# Reshaping a minibinder for a cyanobacterial PepSY protein

The starting design was a 66-residue, three-helix minibinder set against loops and strands of a PepSY domain-containing protein from Cyanobacteriota. All structures and effects on binding here are computed predictions, not measurements.

Target sequence: MVTLVVCLVCVHSAPAHAQTTLSSDSRVQLKGIGPVRVGMTVNEAKQAAGVPLVRVENAYGEEGDACYSLSAQGVPGLGFMVTDGRIARVEVGRESSIKTLSGAGIGSTEAQIQQLYPGQIVSTPHEYFDGGKYLTFIPKDEADKTFRVIFETDKGRVIEYRAGKLPEVQYIEGCA

Starting binder: RPPTPLDLFKRLKKAGDRYAAAGEDVTEIEAVLEAGRTYYLNRFDATVEEPNEMMRQFQEMIALVE

Backbone model:
Amino acid sequence: MVTLVVCLVCVHSAPAHAQTTLSSDSRVQLKGIGPVRVGMTVNEAKQAAGVPLVRVENAYGEEGDACYSLSAQGVPGLGFMVTDGRIARVEVGRESSIKTLSGAGIGSTEAQIQQLYPGQIVSTPHEYFDGGKYLTFIPKDEADKTFRVIFETDKGRVIEYRAGKLPEVQYIEGCA
Amino acid sequence: RPPTPLDLFKRLKKAGDRYAAAGEDVTEIEAVLEAGRTYYLNRFDATVEEPNEMMRQFQEMIALVE
Repeated sequence: MVTLVVCLVCVHSAPAHAQTTLSSDSRVQLKGIGPVRVGMTVNEAKQAAGVPLVRVENAYGEEGDACYSLSAQGVPGLGFMVTDGRIARVEVGRESSIKTLSGAGIGSTEAQIQQLYPGQIVSTPHEYFDGGKYLTFIPKDEADKTFRVIFETDKGRVIEYRAGKLPEVQYIEGCA
Repeated sequence: RPPTPLDLFKRLKKAGDRYAAAGEDVTEIEAVLEAGRTYYLNRFDATVEEPNEMMRQFQEMIALVE
């Protein structure tokens, strides 16, 4: 009786690890990207990521271990803000092909962002780019209210975006 | 507290808007503002220039136009 062919179920477990390694195919969501979640300690995030998460040295506004940035080696344009030893936000830079679960990403137009998230985008003027904007996704669910996705635009297109918890997700100067 | 790059960018932008409204040449002001935008875009890159150099450029231009 080896209906411990149930062992087939055990085999099913193995693929999950292969599917969780961070890559440019990983998708951003409110509370993380792929296997990495907001609220994880740095050590938990390093173990979950499957790629090296390397501290960015001499980052602008760094406050020792209280606030600093991590870069995901081998995943262009992917980084994280760390506050008080925990992942506070995911950062996606302009060279990245990474998209949100809804398909938003670098190069999306402002109209595309509005259409992907109808009624949930607040637009405010960008501090650096004339005509640029912060497009802030505000979740409807109570459980998600302390989280945002923020798209920064220049010339009508997304040039970078981030997802994470308040207040850190709102810091345009990073740890400054 | 000490000013940040954004503080000085906004200050220089204000001076540039004043120059433009007066019909004055804004070419050099806009070049420094554009350097500031480039700094901002690269701020999370491990190879980005120290913010101190950008701060110096802002401060030098502000001293000329205020």

On the binder's first helix, Leu6 and Phe9 rested against target Tyr128, and Lys13 paired with target Asp130. From the second helix, Arg37, Tyr40 and Leu41 met the same target loop. Binder Arg43 and Phe44 reached target Glu160 and Glu91, respectively, while Pro5 and Pro51 touched target Tyr60.

## Round 1: phenylalanine 9 to serine, arginine 37 to tyrosine

These swaps seemed to hurt predicted binding badly. Both original side chains had contacted target Tyr128, and Arg37 had also formed a salt bridge with target Asp130. The variant could not be placed reliably. Lost packing and lost charge are plausible causes, but neither was isolated.

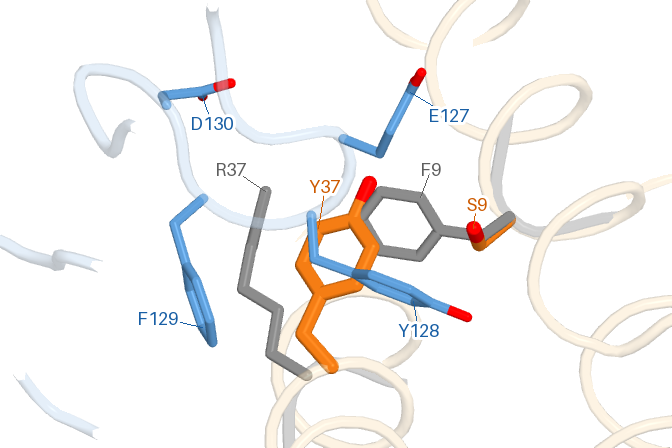
Arginine 37 to tyrosine and phenylalanine 9 to serine, overlaid on the earlier pose near target Tyr128 and Asp130, with old side chains gray, new ones orange and target residues blue. Only one of the repeated predictions is pictured each time, with dashes for its possible hydrogen bonds; only those that persist from model to model count as bonds in the text.

## Round 2: phenylalanine 9 to methionine, tyrosine 40 to phenylalanine, phenylalanine 44 to isoleucine

The takeaway was that predicted binding deteriorated sharply. Phenylalanine lacks the hydroxyl that let Tyr40 hydrogen-bond to target Glu152, and the other swaps removed rings beside target Tyr128 and Glu91. No dependable pose emerged to show which loss mattered.

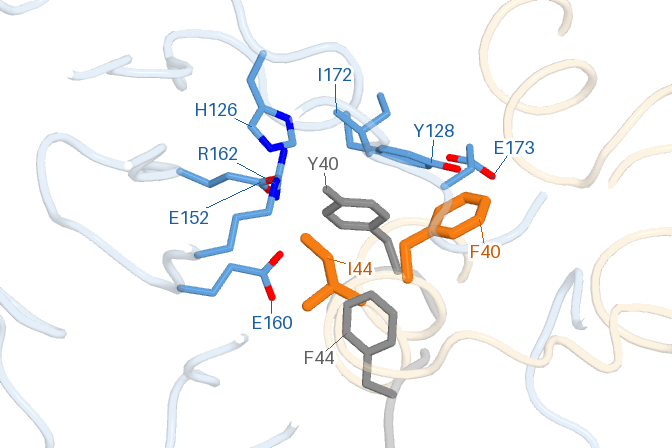
Tyrosine 40 to phenylalanine and phenylalanine 44 to isoleucine, overlaid near target His126, Glu152 and Glu160.

## Round 3: threonine 4 to methionine, proline 5 to tyrosine

When these swaps were introduced, the modelled complex was weaker. At the start of the first helix, Tyr5 kept proline's contact with target Tyr60 and added Glu173, which Met4 only grazed. Elsewhere, binder Arg37 lost its salt bridge and its packing against target Tyr128, perhaps outweighing the gains.

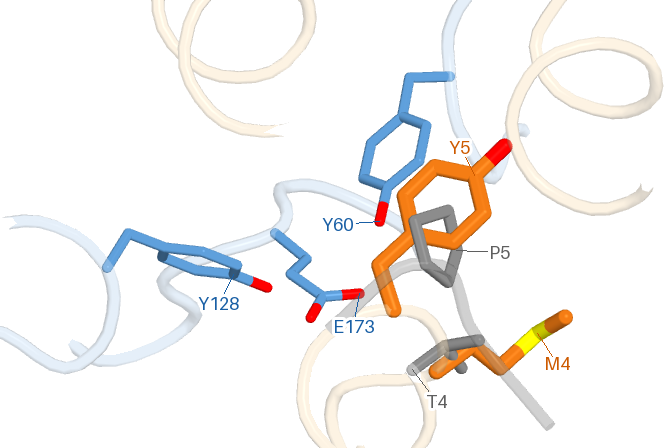
Proline 5 to tyrosine and threonine 4 to methionine near target Tyr60 and Glu173.

## Round 4: leucine 6 to methionine, arginine 37 to tyrosine, tyrosine 39 to tryptophan

Against this variant, the current lead held a large predicted advantage. Leu6 had nestled among target Glu127, Tyr128, Ile172 and Glu173, whereas Tyr39 had only brushed target Tyr60. The variant's placement was uncertain. Losing Arg37, as in round 1, was a possible cause.

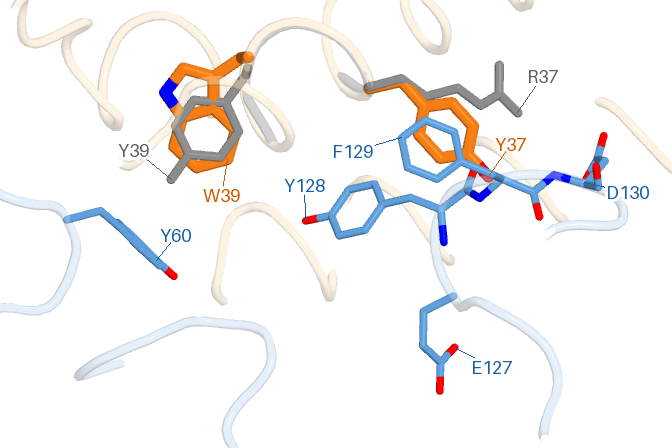
Arginine 37 to tyrosine and tyrosine 39 to tryptophan, overlaid near target Tyr60, Tyr128 and Asp130.

## Round 5: arginine 37 to lysine, tyrosine 39 to tryptophan

With these swaps applied, expected binding was reduced. Trp39 settled against target Tyr60, but Lys37 retained only the contact with target Phe129, losing those with Tyr128 and Asp130. Positive charge alone apparently could not replace arginine's longer reach and flat, hydrogen-bonding tip.

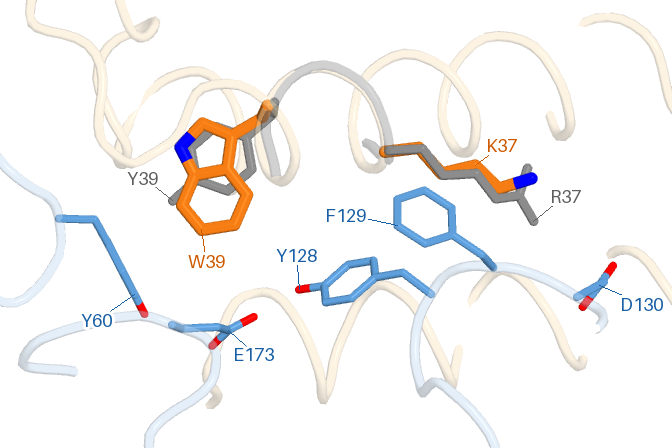
Arginine 37 to lysine and tyrosine 39 to tryptophan near target Tyr60, Phe129 and Asp130.

## Round 6: tyrosine 19 to arginine, tyrosine 39 to phenylalanine

This pair seemed to help predicted binding, and the variant became the current lead. Phe39 packed against target Tyr60, which tyrosine had merely skimmed, so a less polar ring of similar size may fit better there. Arg19, on the first helix, made no lasting target contact, though its contribution cannot be excluded.

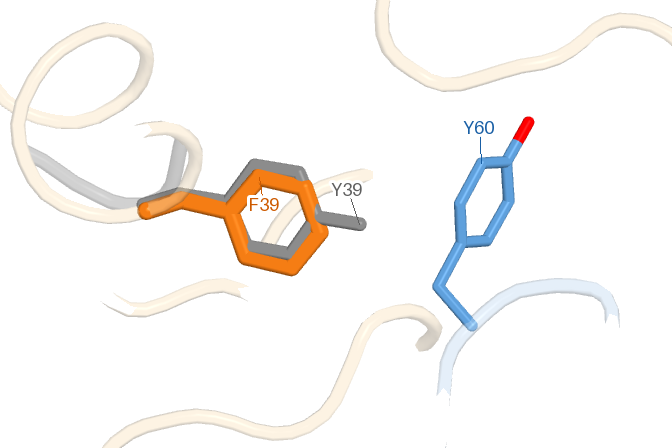
Tyrosine 39 to phenylalanine beside target Tyr60.

## Round 7: arginine 37 to glutamine

The takeaway for this lone swap was that computed binding deteriorated. Glutamine preserved the hydrogen bond to the backbone of target Tyr128 and the contact with Phe129. It gave up packing against Tyr128 and the Asp130 salt bridge, suggesting that arginine's value went beyond the hydrogen bond.

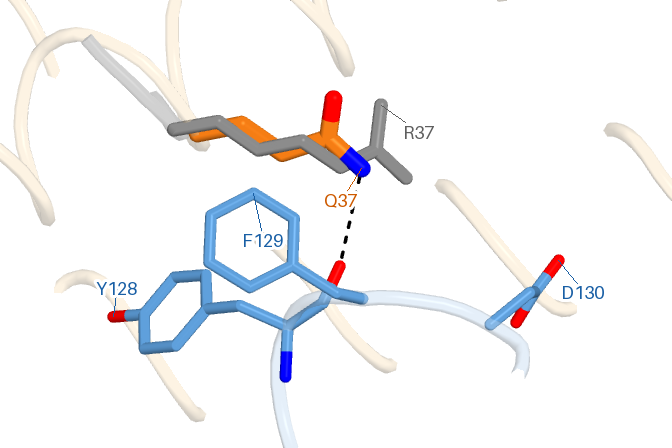
Arginine 37 to glutamine near target Tyr128, Phe129 and Asp130.

## Round 8: phenylalanine 44 to arginine

When arginine entered this loop position, the modelled complex was tighter, and the swap was kept. Phenylalanine had lain against target Glu91 and Gly174, whereas arginine formed salt bridges with target Glu91 and Glu160. A positive side chain probably suited this acidic patch better. Binder Ala46 also gained a backbone hydrogen bond with target Tyr60.

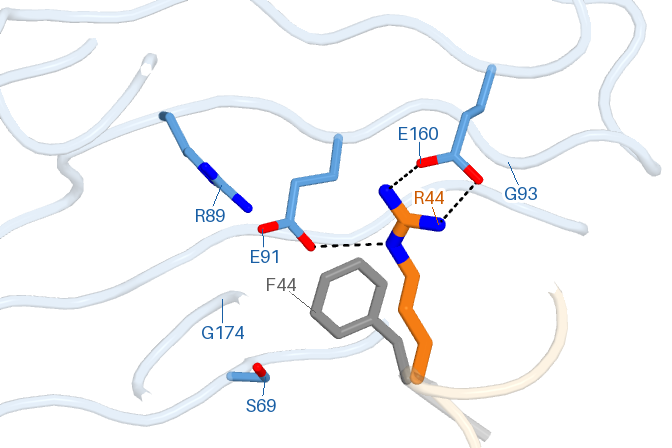
Phenylalanine 44 to arginine near target Glu91, Glu160 and Gly174.

## Round 9: leucine 6 to phenylalanine, tyrosine 40 to arginine

The predicted advantage went to the current lead by a wide margin. Arg40 formed salt bridges with target Glu152, Glu160 and Glu173, but lost tyrosine's packing against target His126 and Phe129 and approached the like-charged target Arg162. Phe6 lost the backbone hydrogen bond to target Tyr128. New charge pairs apparently could not offset the disturbed fit.

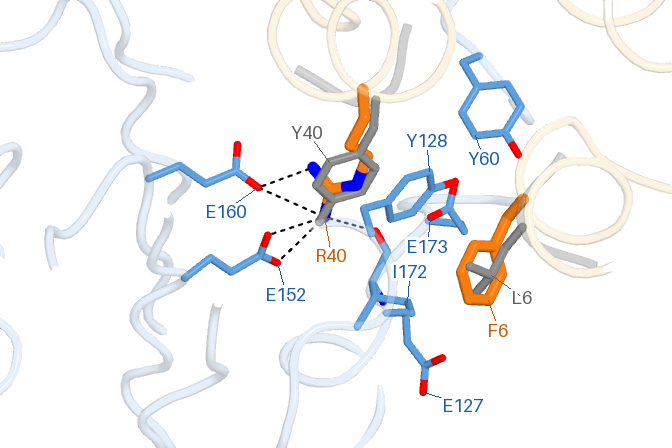
Tyrosine 40 to arginine and leucine 6 to phenylalanine near target Tyr128, Glu152, Glu160 and Glu173.

## Round 10: glutamate 24 to leucine, proline 51 to tyrosine, phenylalanine 58 to leucine

With these swaps applied, predicted binding was enhanced, and all were carried forward. On the third helix, Tyr51 covered target Ala59 as well as Tyr60, while Leu24 and Leu58 made no steady contact. Binder Lys10 also gained packing against target Glu127. The broader ring offers a likely explanation, but was not tested alone.

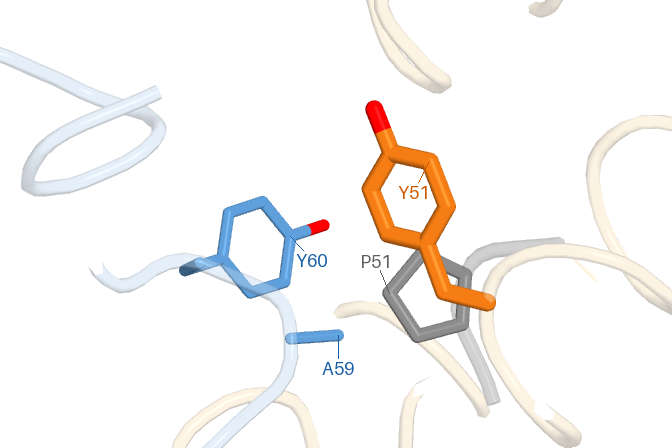
Proline 51 to tyrosine beside target Ala59 and Tyr60.

## Round 11: phenylalanine 39 to tyrosine, leucine 41 to glutamine, threonine 47 to isoleucine

These changes seemed to hurt severely in the prediction. Phe39 and Leu41 had offered nonpolar surfaces to target Tyr60 and Phe129, while Thr47 had hardly reached target Ala59. Added polarity beside those rings may have been costly, but there was no trustworthy pose to inspect.

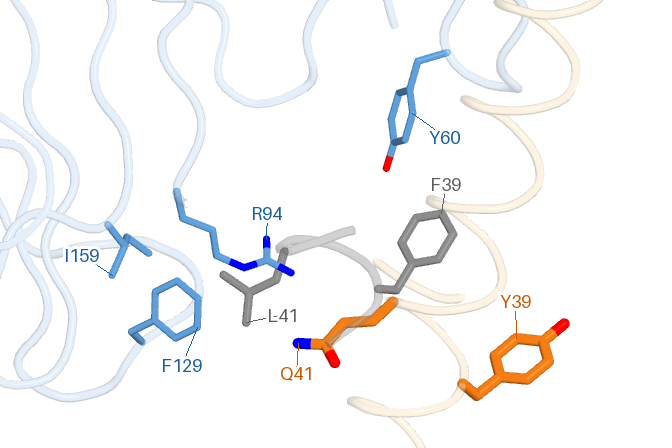
Leucine 41 to glutamine and phenylalanine 39 to tyrosine, overlaid near target Tyr60, Arg94 and Phe129.

## Round 12: lysine 10 to serine, threonine 47 to tryptophan

Here the takeaway was a decline in modelled binding. Lys10, on the first helix, had formed a salt bridge with target Glu127, which short, neutral serine scarcely reached. In the loop, Trp47 still only grazed target Ala59, so the lost charge pair seemed the likelier cause.

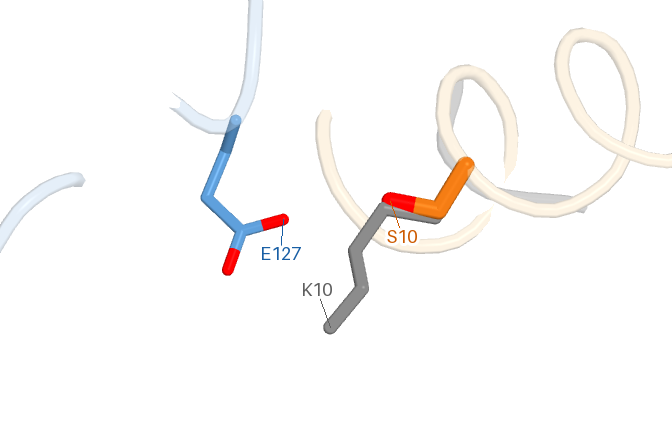
Lysine 10 to serine beside target Glu127.

## Round 13: glycine 36 to tryptophan, arginine 44 to glutamine, alanine 46 to glutamine

When these swaps were introduced, the computed complex was weaker. In the current lead, Arg44 no longer showed its salt bridges, making only a backbone hydrogen bond to target Asn58. Gln44 instead met target Tyr60 and Gly77, Trp36 pressed against target Tyr128, and Gln46 kept its backbone bond with target Ala59. Binder Leu6, however, lost hold of target Ile172 and Glu173, possibly because added bulk shifted the fit.

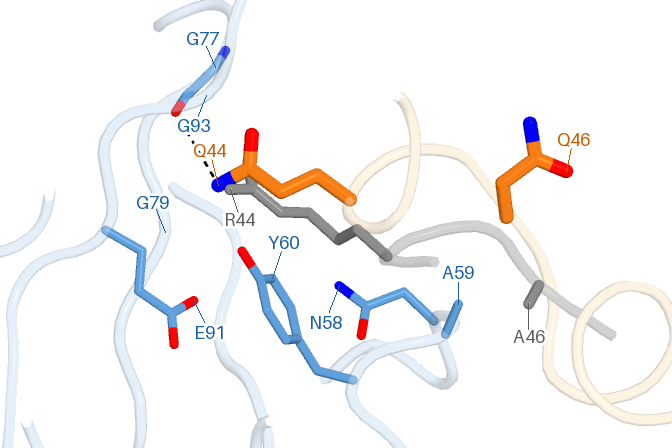
Arginine 44 to glutamine and alanine 46 to glutamine near target Asn58, Ala59, Tyr60 and Gly77.

## Round 14: phenylalanine 9 to histidine

Between histidine and the current lead, predicted binding favored the lead. Both rings lay against target Tyr128, so the contacts did not explain the difference. Histidine's smaller, more polar ring may be harder to bury there.

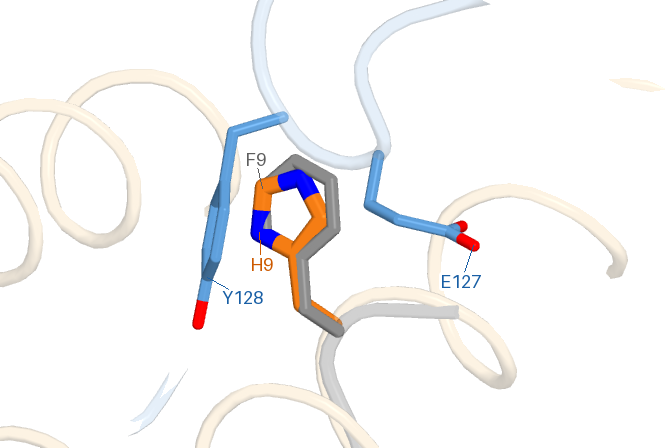
Phenylalanine 9 to histidine near target Glu127 and Tyr128.

## Round 15: arginine 37 to tryptophan, tyrosine 40 to arginine

With this pair applied, expected binding was greatly reduced. Both original residues had gripped target Tyr128 and Phe129 while making polar bonds to target Asp130 or Glu152. The variant had no convincing placement, plausibly because that grip was gone.

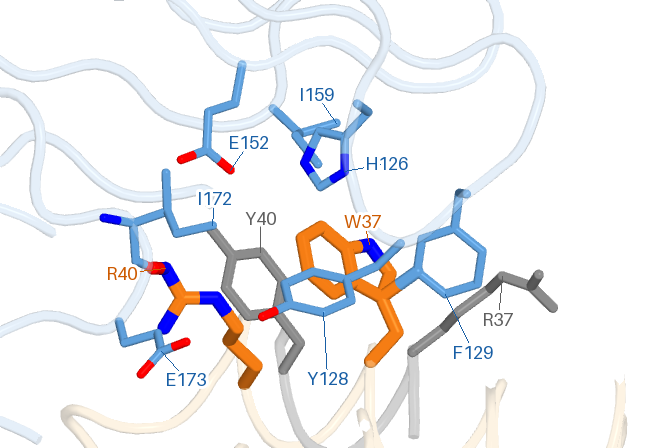
Tyrosine 40 to arginine and arginine 37 to tryptophan, overlaid near target Tyr128, Phe129 and Glu152.

## The resulting design

The best design came from round 10 and was predicted to bind far better than the start. It carried Arg19, Leu24, Phe39, Arg44, Tyr51 and Leu58, and its interface was modelled with confidence.

Final binder: RPPTPLDLFKRLKKAGDRRAAAGLDVTEIEAVLEAGRTFYLNRRDATVEEYNEMMRQLQEMIALVE

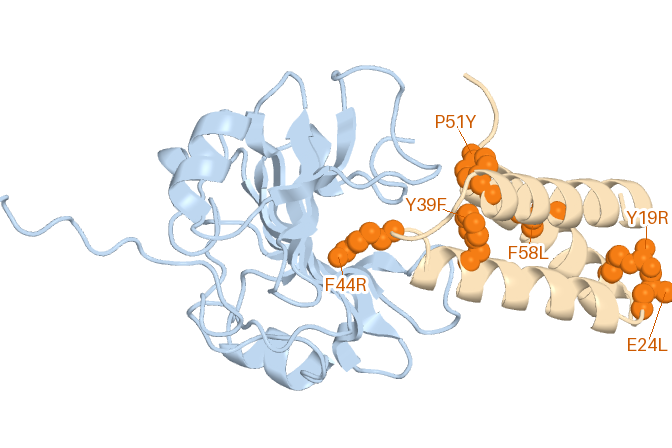
The final complex, with the target pale blue, the binder pale orange and changed side chains as orange spheres.

## What this target wants

The predictions favored a binder that surrounds the target loop from His126 to Asp130. Binder Leu6, Phe9 and Leu41 supplied nonpolar packing, and Lys10 and Lys13 met the loop's acidic residues. Binder Arg37 and Tyr40 combined packing with polar bonds. Single swaps supported Phe9 and Arg37 most directly.

Beside target Ala59 and Tyr60, the favored designs carried aromatic Phe39 and Tyr51. Arginine was preferred to phenylalanine at binder position 44, although its salt bridges did not persist.

The predictions argued against replacing Arg37 or making position 9 polar. Less directly, they discouraged replacing Leu6 or Tyr40, removing the charge of Lys10, or adding polarity at positions 39 and 41. Extra bulk or charge did not pay when it cost established contacts around target Tyr128.